Interviewer: The target is UPF0738 protein E6W99_14745 from Bacillaceae: MNKRIELTEAVIDNNQLVLKPVSLPTGLENLVAKGQMLVDSDQLAFIYILETADEFVYAGLPHTIWTNLKEAKDKQLDVIAKINEQEIRLVDFFDELEYLLENIKGNANYGEDMEKKVVELFSLK

The starting design is a 70-residue minibinder: DLDDYVIKPFFIRVNLDKDDPDKVKIFSMRATKKEAIELMEKFAKDYDDPNVDVALLDEDGKVVKIYERQ

Where do they meet?

Designer: The binder's second strand pairs with a target strand through a backbone hydrogen bond to target Val39. Its first helix covers target Leu38, Ile49, Phe56 and Tyr58, while its first strand reaches target Asn109 and Tyr110. All structures and binding changes here are computed predictions, not laboratory measurements. Each mutant is compared with the parent sequence, meaning the best design so far.

Interviewer: What happens with I26M+L39A?

Designer: Predicted affinity is lower, so the parent sequence stays. Binder Ile26, on the second strand, only grazes the target, whereas Leu39 in the helix rests against target Leu38, Ile49 and Phe56. The mutant cannot be placed reliably. Alanine may leave that hydrophobic patch uncovered, though either edit could be responsible.

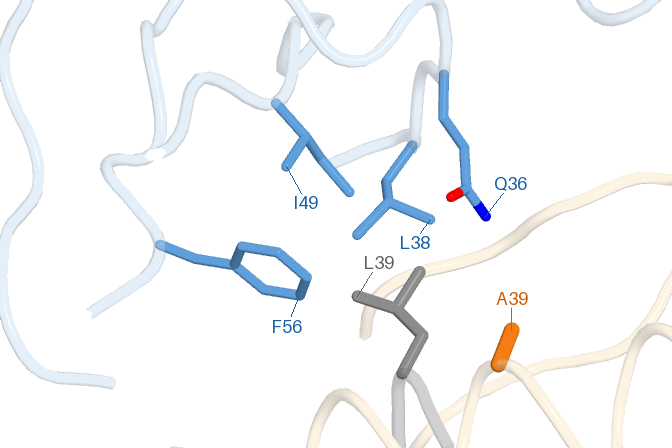
L39A beside target Leu38, Ile49 and Phe56, with the old side chain gray, the new one orange and target residues blue. Here and below, any dashes link polar atoms that lie close in one sampled model; the text goes by what most predictions agree on, which may be fewer bonds.

Interviewer: And K25V+K42I?

Designer: Predicted affinity is about the same, and neither edit is kept. On the binder's second strand, Val25 touches target Asp42 as lysine does. In its helix, Ile42 still meets target Phe56 but lacks lysine's hydrogen bond to the target Asp54 backbone, suggesting that bond is dispensable.

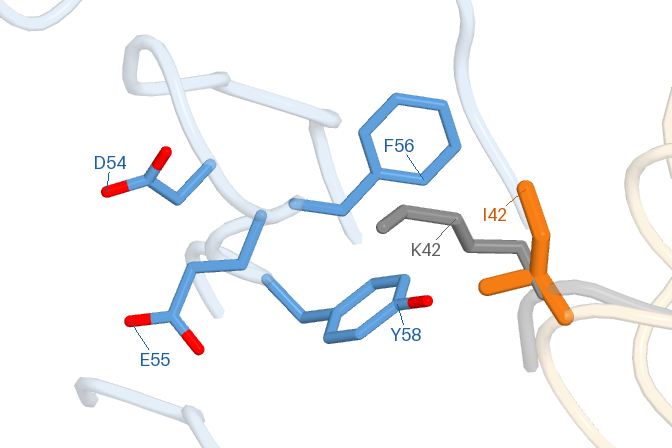
K42I with target Asp54, Glu55, Phe56 and Tyr58.

Interviewer: How does K42H+F43M fare?

Designer: It has higher predicted affinity and becomes the parent sequence. Binder His42 stays against target Phe56 and gives up the bond to Asp54. Next along the helix, methionine trades phenylalanine's contacts with target Leu38 and Tyr58 for target Met1. A flexible side chain may suit the target's amino terminus, but neither edit can be credited alone.

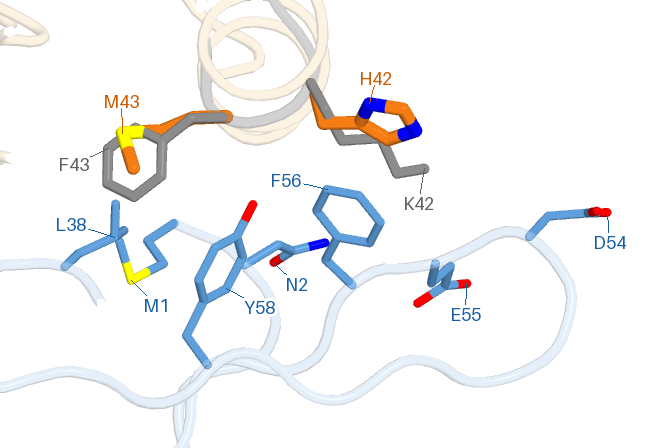
K42H+F43M among target Met1, Leu38, Asp54, Phe56 and Tyr58.

Interviewer: What about M29Q, on the second strand?

Designer: That lowers predicted affinity. Both side chains lie against target Leu38, so the contacts alone do not explain it. Presumably a polar amide is a poorer partner for leucine than hydrophobic methionine is.

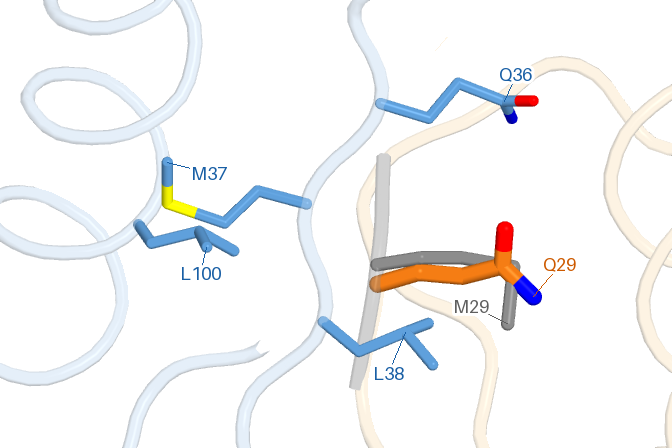
M29Q near target Gln36, Met37, Leu38 and Leu100.

Interviewer: What does K8R+Y47R do?

Designer: Predicted affinity drops. The binder's first strand loses a faint contact between position 8 and target Tyr99. In a binder loop, Arg47 preserves tyrosine's packing against target Met1 and the hydrogen bond to its backbone, but binder Ser28 and Asp46 lose packing with target Val39 and Met1, respectively. Those indirect losses may contribute.

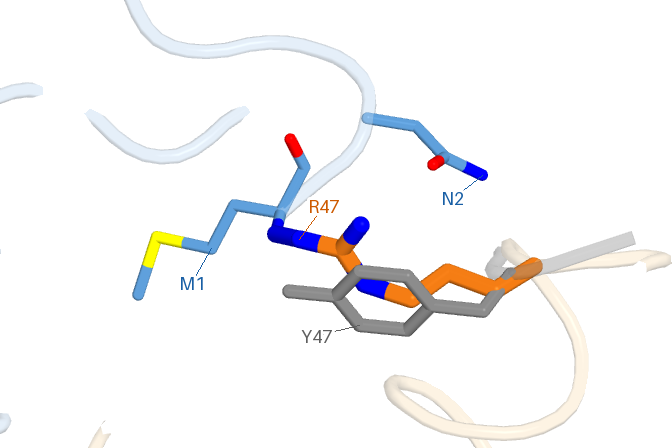
Y47R by target Met1 and Asn2, with the old binder superimposed on the new pose.

Interviewer: And L39K+E59G?

Designer: Predicted affinity is far lower, and no dependable bound arrangement emerges. In the parent sequence, loop residue Glu59 only brushes target Asn109, while binder Leu39 covers target Leu38, Ile49 and Phe56. Burying a charge there is plausibly costly, although the glycine could also matter.

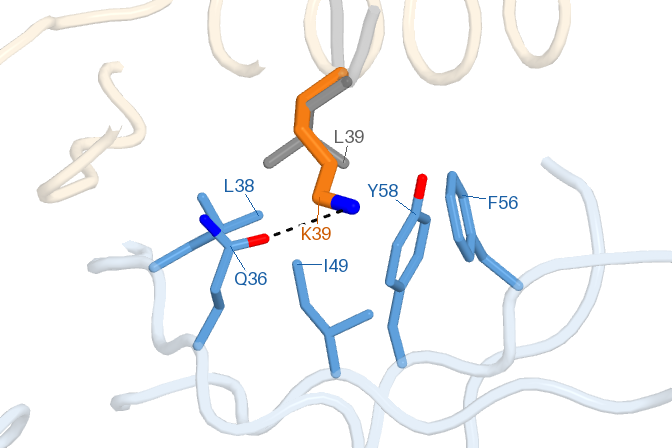
L39K facing target Leu38, Ile49, Phe56 and Tyr58.

Interviewer: What comes of S28G, on the second strand?

Designer: Predicted affinity rises, and the edit joins the parent sequence. Glycine retains the backbone hydrogen bond to target Val39 while shedding serine's packing against target Val39 and Tyr110. Lost contacts do not explain a gain, but removing the side chain might let the paired strands settle together more comfortably.

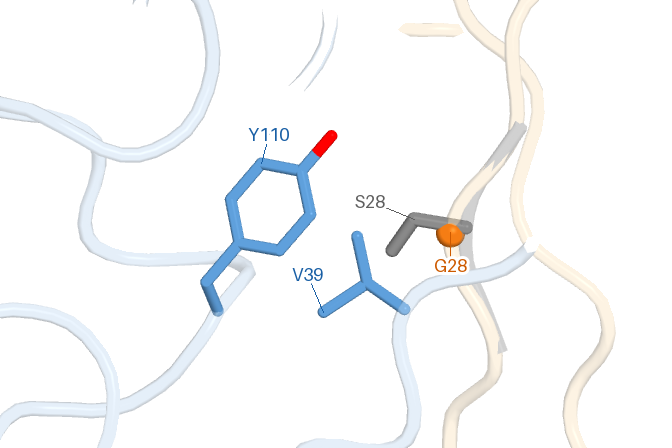
S28G alongside target Val39 and Tyr110.

Interviewer: How about P9V+L39K?

Designer: This mutant has much lower predicted affinity. On the binder's first strand, Val9 leans on target Asn103, which proline hardly reaches. Binder Lys39 keeps target Ile49 but loses leucine's contacts with Leu38, Phe56 and Tyr58. Both mutants containing this lysine fall steeply, which points to a mismatch with the hydrophobic patch without isolating it.

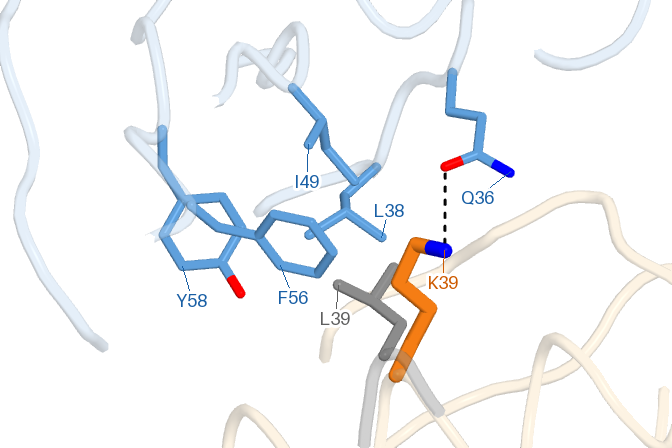
L39K amid target Gln36, Leu38, Ile49, Phe56 and Tyr58.

Interviewer: Where does F11K+R30P land?

Designer: Below the parent sequence in predicted affinity. Binder Phe11, on the first strand, touches target Asn109 and Tyr110, whereas lysine reaches only Tyr110. Binder Pro30 keeps arginine's contact with target Tyr99 and adds Leu100, but proline lacks a backbone amide hydrogen and often distorts strands. Either that or the lost aromatic ring could account for the decline.

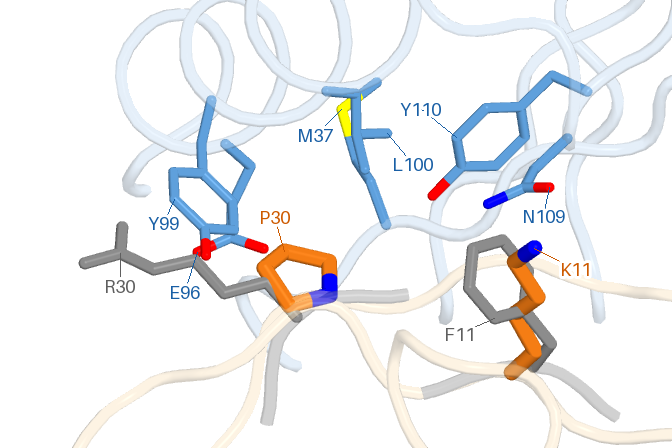
F11K+R30P with target Tyr99, Leu100, Asn109 and Tyr110.

Interviewer: And F27W+H42E?

Designer: Predicted affinity falls sharply, leaving the binder's placement uncertain. In the parent sequence, Phe27 on the second strand nestles among target Met1, Asp40 and Ile47, and binder His42 meets target Phe56. Tryptophan may be too bulky, or glutamate may be repelled by target Asp54 and Glu55. These possibilities cannot be separated here.

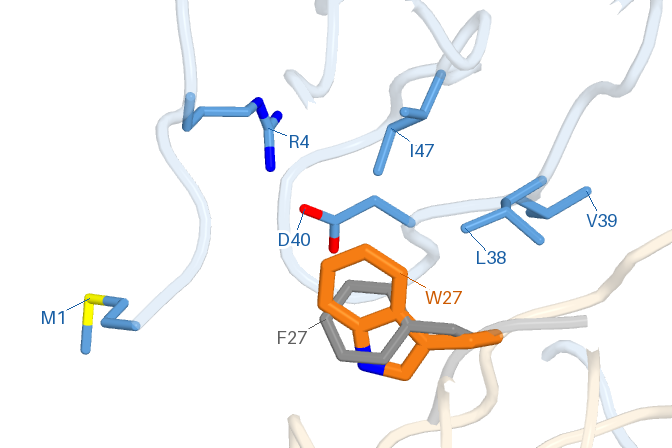
F27W among target Met1, Asp40 and Ile47.

Interviewer: What does R30E change?

Designer: Predicted affinity holds roughly level, so arginine stays. Glutamate on the binder's second strand maintains contact with target Tyr99 and adds Leu100 and Asn103. Since reversing the charge makes so little difference, this position does not appear to need a positive side chain.

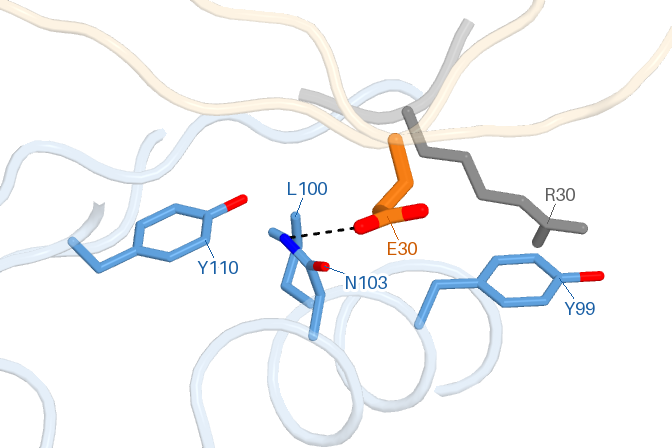
R30E near target Tyr99, Leu100, Asn103 and Tyr110.

Interviewer: And D46H, in the first helix?

Designer: The result is lower predicted affinity. Both residues touch target Met1 and Asn2, but aspartate's hydrogen bond to the Asn2 backbone gives way to a bond between the binder's backbone and that of Met1. A short carboxylate may fit the start of the target chain better than a ring does.

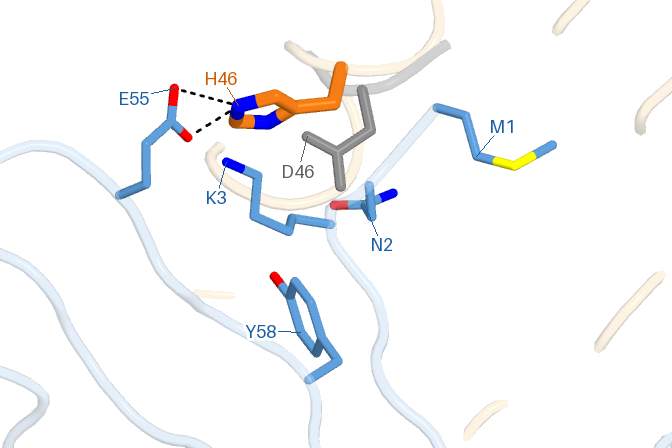
D46H beside target Met1, Asn2 and Lys3.

Interviewer: How does K8Y compare?

Designer: Predicted affinity is essentially unchanged, and the edit is left out. Lysine on the first strand only skims target Tyr99, and tyrosine finds no consistent partner. Binder Pro9 and Arg30 pick up contacts with target Asn103, to no evident benefit.

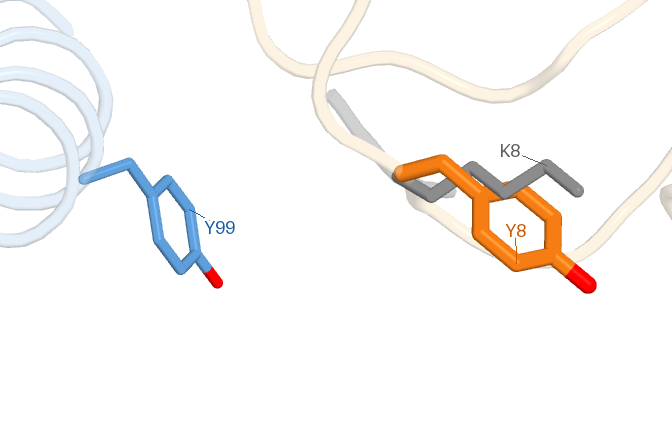
K8Y with target Tyr99.

Interviewer: What about F27Y+L39I?

Designer: Predicted affinity is far higher, and both edits enter the parent sequence. Binder Tyr27 keeps phenylalanine's target partners, Met1, Asp40 and Ile47. Binder Ile39 holds on to target Ile49 and Phe56 while exchanging Leu38 and Tyr58 for Lys34 and Gln36. Nearby, binder Glu38 gains a salt bridge to target Lys34, and the backbone of binder Arg30 bonds to target Gln36. Isoleucine branches closer to the backbone and may reseat the helix, while tyrosine's hydroxyl may suit its partly polar surroundings. Their separate shares are unknown.

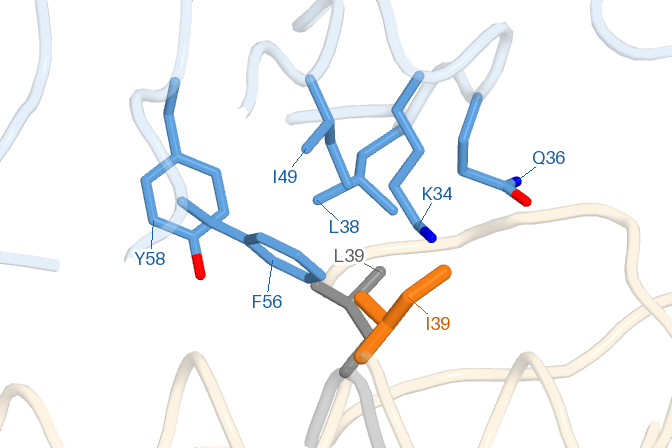
L39I among target Lys34, Gln36, Leu38, Ile49, Phe56 and Tyr58.

Interviewer: What follows from E38A+D46E, both in that helix?

Designer: Predicted affinity goes down. Binder Ala38 cannot form the salt bridge to target Lys34 and scarcely reaches Phe56. Binder Glu46 retains target Met1 and Asn2 as partners, but its longer side chain brings negative charge near target Glu55. Lost attraction, added repulsion or both may outweigh the new hydrogen bonds from binder His42 to target Phe56 and Tyr58.

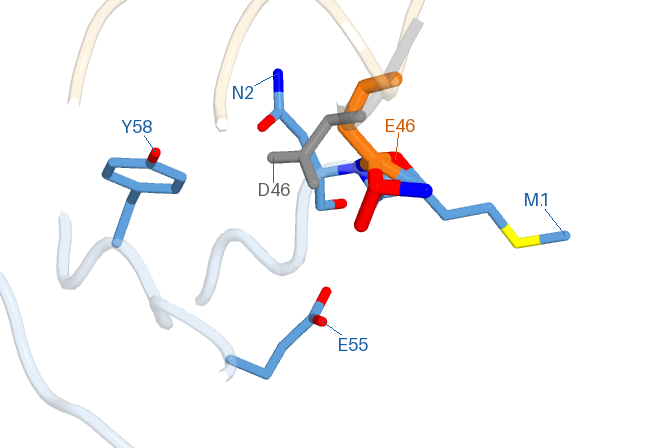
D46E near target Met1, Asn2, Glu55 and Tyr58.

Interviewer: And P9H+I39H?

Designer: There is little change in predicted affinity, so the parent sequence stands. Where proline makes only glancing contact, binder His9 hydrogen bonds to target Tyr99, Asn103 and Tyr110. Binder His39 keeps target Ile49 and Phe56 and bonds to Tyr58, but leaves Lys34 and Gln36, and binder Glu38 loses its salt bridge. The gains and losses may cancel.

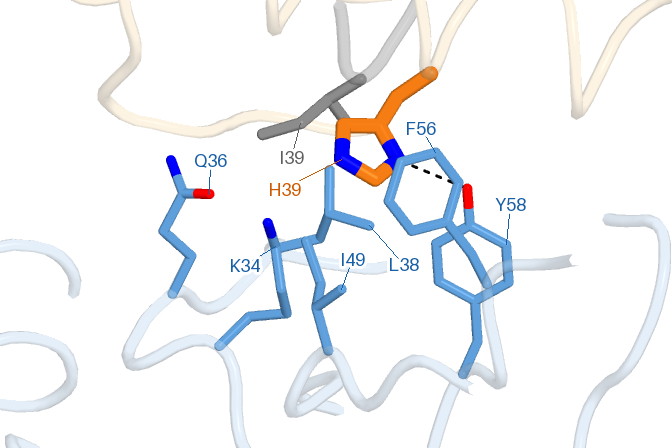
I39H with target Lys34, Gln36, Ile49, Phe56 and Tyr58.

Interviewer: What is the effect of H42I?

Designer: Predicted affinity remains comparable, and histidine is retained. Either side chain rests on target Phe56, suggesting that this helix position can manage with packing alone. Some contacts elsewhere disappear, including the bridge from binder Glu38 to target Lys34, so that bridge is probably not essential.

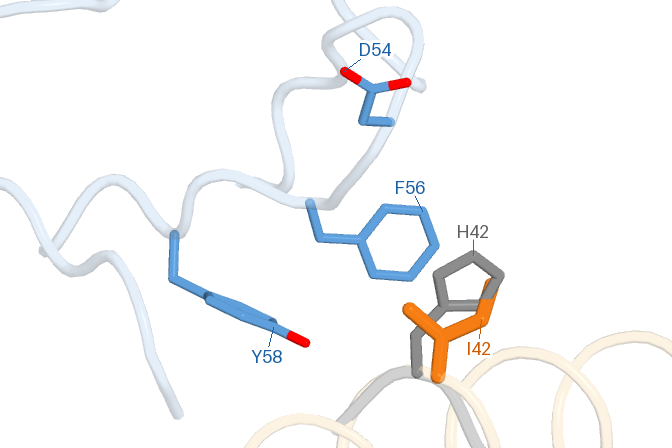
H42I beside target Asp54, Phe56 and Tyr58.

Interviewer: How does Y27K turn out?

Designer: It gives lower predicted affinity. Lysine still touches target Asp40 and Ile47 and even forms a salt bridge with Asp40, but it loses tyrosine's contact with target Met1. The charge pair apparently cannot replace the broad packing surface of an aromatic ring.

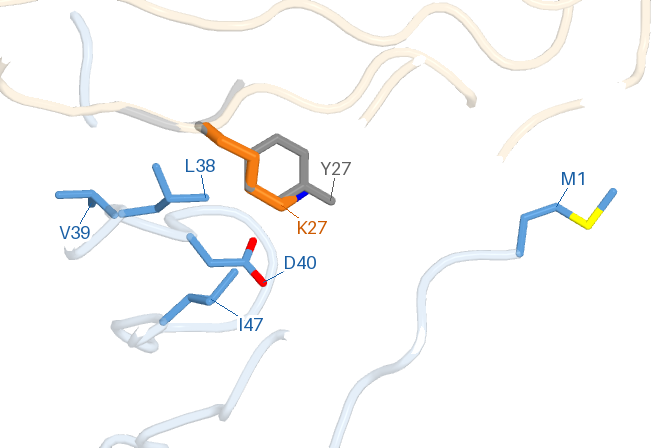
Y27K near target Met1, Asp40 and Ile47.

Interviewer: And K25R?

Designer: Predicted affinity is much the same, so lysine stays. Both residues form a salt bridge from the second strand to target Asp42, and arginine's extra packing there brings no clear advantage.

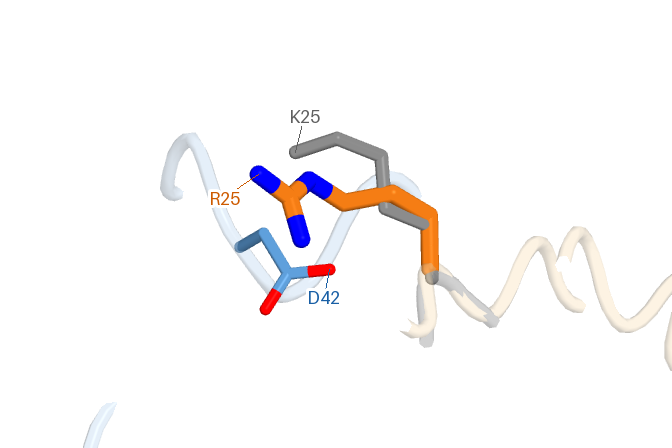
K25R facing target Asp42.

Interviewer: Which design is best overall?

Designer: The one carrying F27Y+S28G+L39I+K42H+F43M, which has a confidently modelled interface and far higher predicted affinity than the start.

Its sequence is: DLDDYVIKPFFIRVNLDKDDPDKVKIYGMRATKKEAIEIMEHMAKDYDDPNVDVALLDEDGKVVKIYERQ

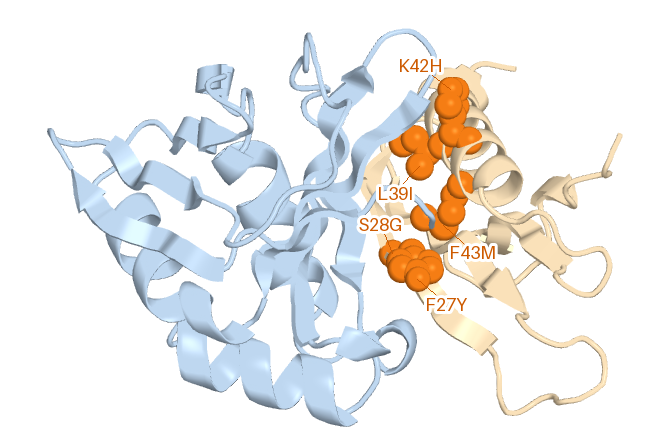
The whole final complex, with the target pale blue, the binder pale orange and side chains that differ from the start as orange spheres.

Interviewer: So what does this target want from a binder?

Designer: Along the binder's pairing strand, the predictions favor tyrosine at 27 against target Met1, Asp40 and Ile47, glycine at 28 opposite target Val39, and hydrophobic methionine at 29 on target Leu38. Single edits support each of those choices.

In the binder's helix, they favor an uncharged side chain at 39 large enough to cover target Ile49 and Phe56, such as isoleucine, and short, acidic aspartate at 46 by target Asn2. Histidine or isoleucine serves at 42. The best design also places Met43 against target Met1 and Phe11 against target Asn109 and Tyr110, though these choices, like that at 39, rest on paired edits. Binder positions 8, 25 and 30 appear more tolerant.

The predictions argue against binder Lys27, Gln29 and His46. From paired edits, they also caution against Lys39 above all, and less certainly against Ala39, Trp27, Pro30 and glutamate at 42 or 46. Extra hydrogen bonds or salt bridges do not reliably raise predicted affinity here, and a good fit along the strand and over the hydrophobic patch appears to matter more.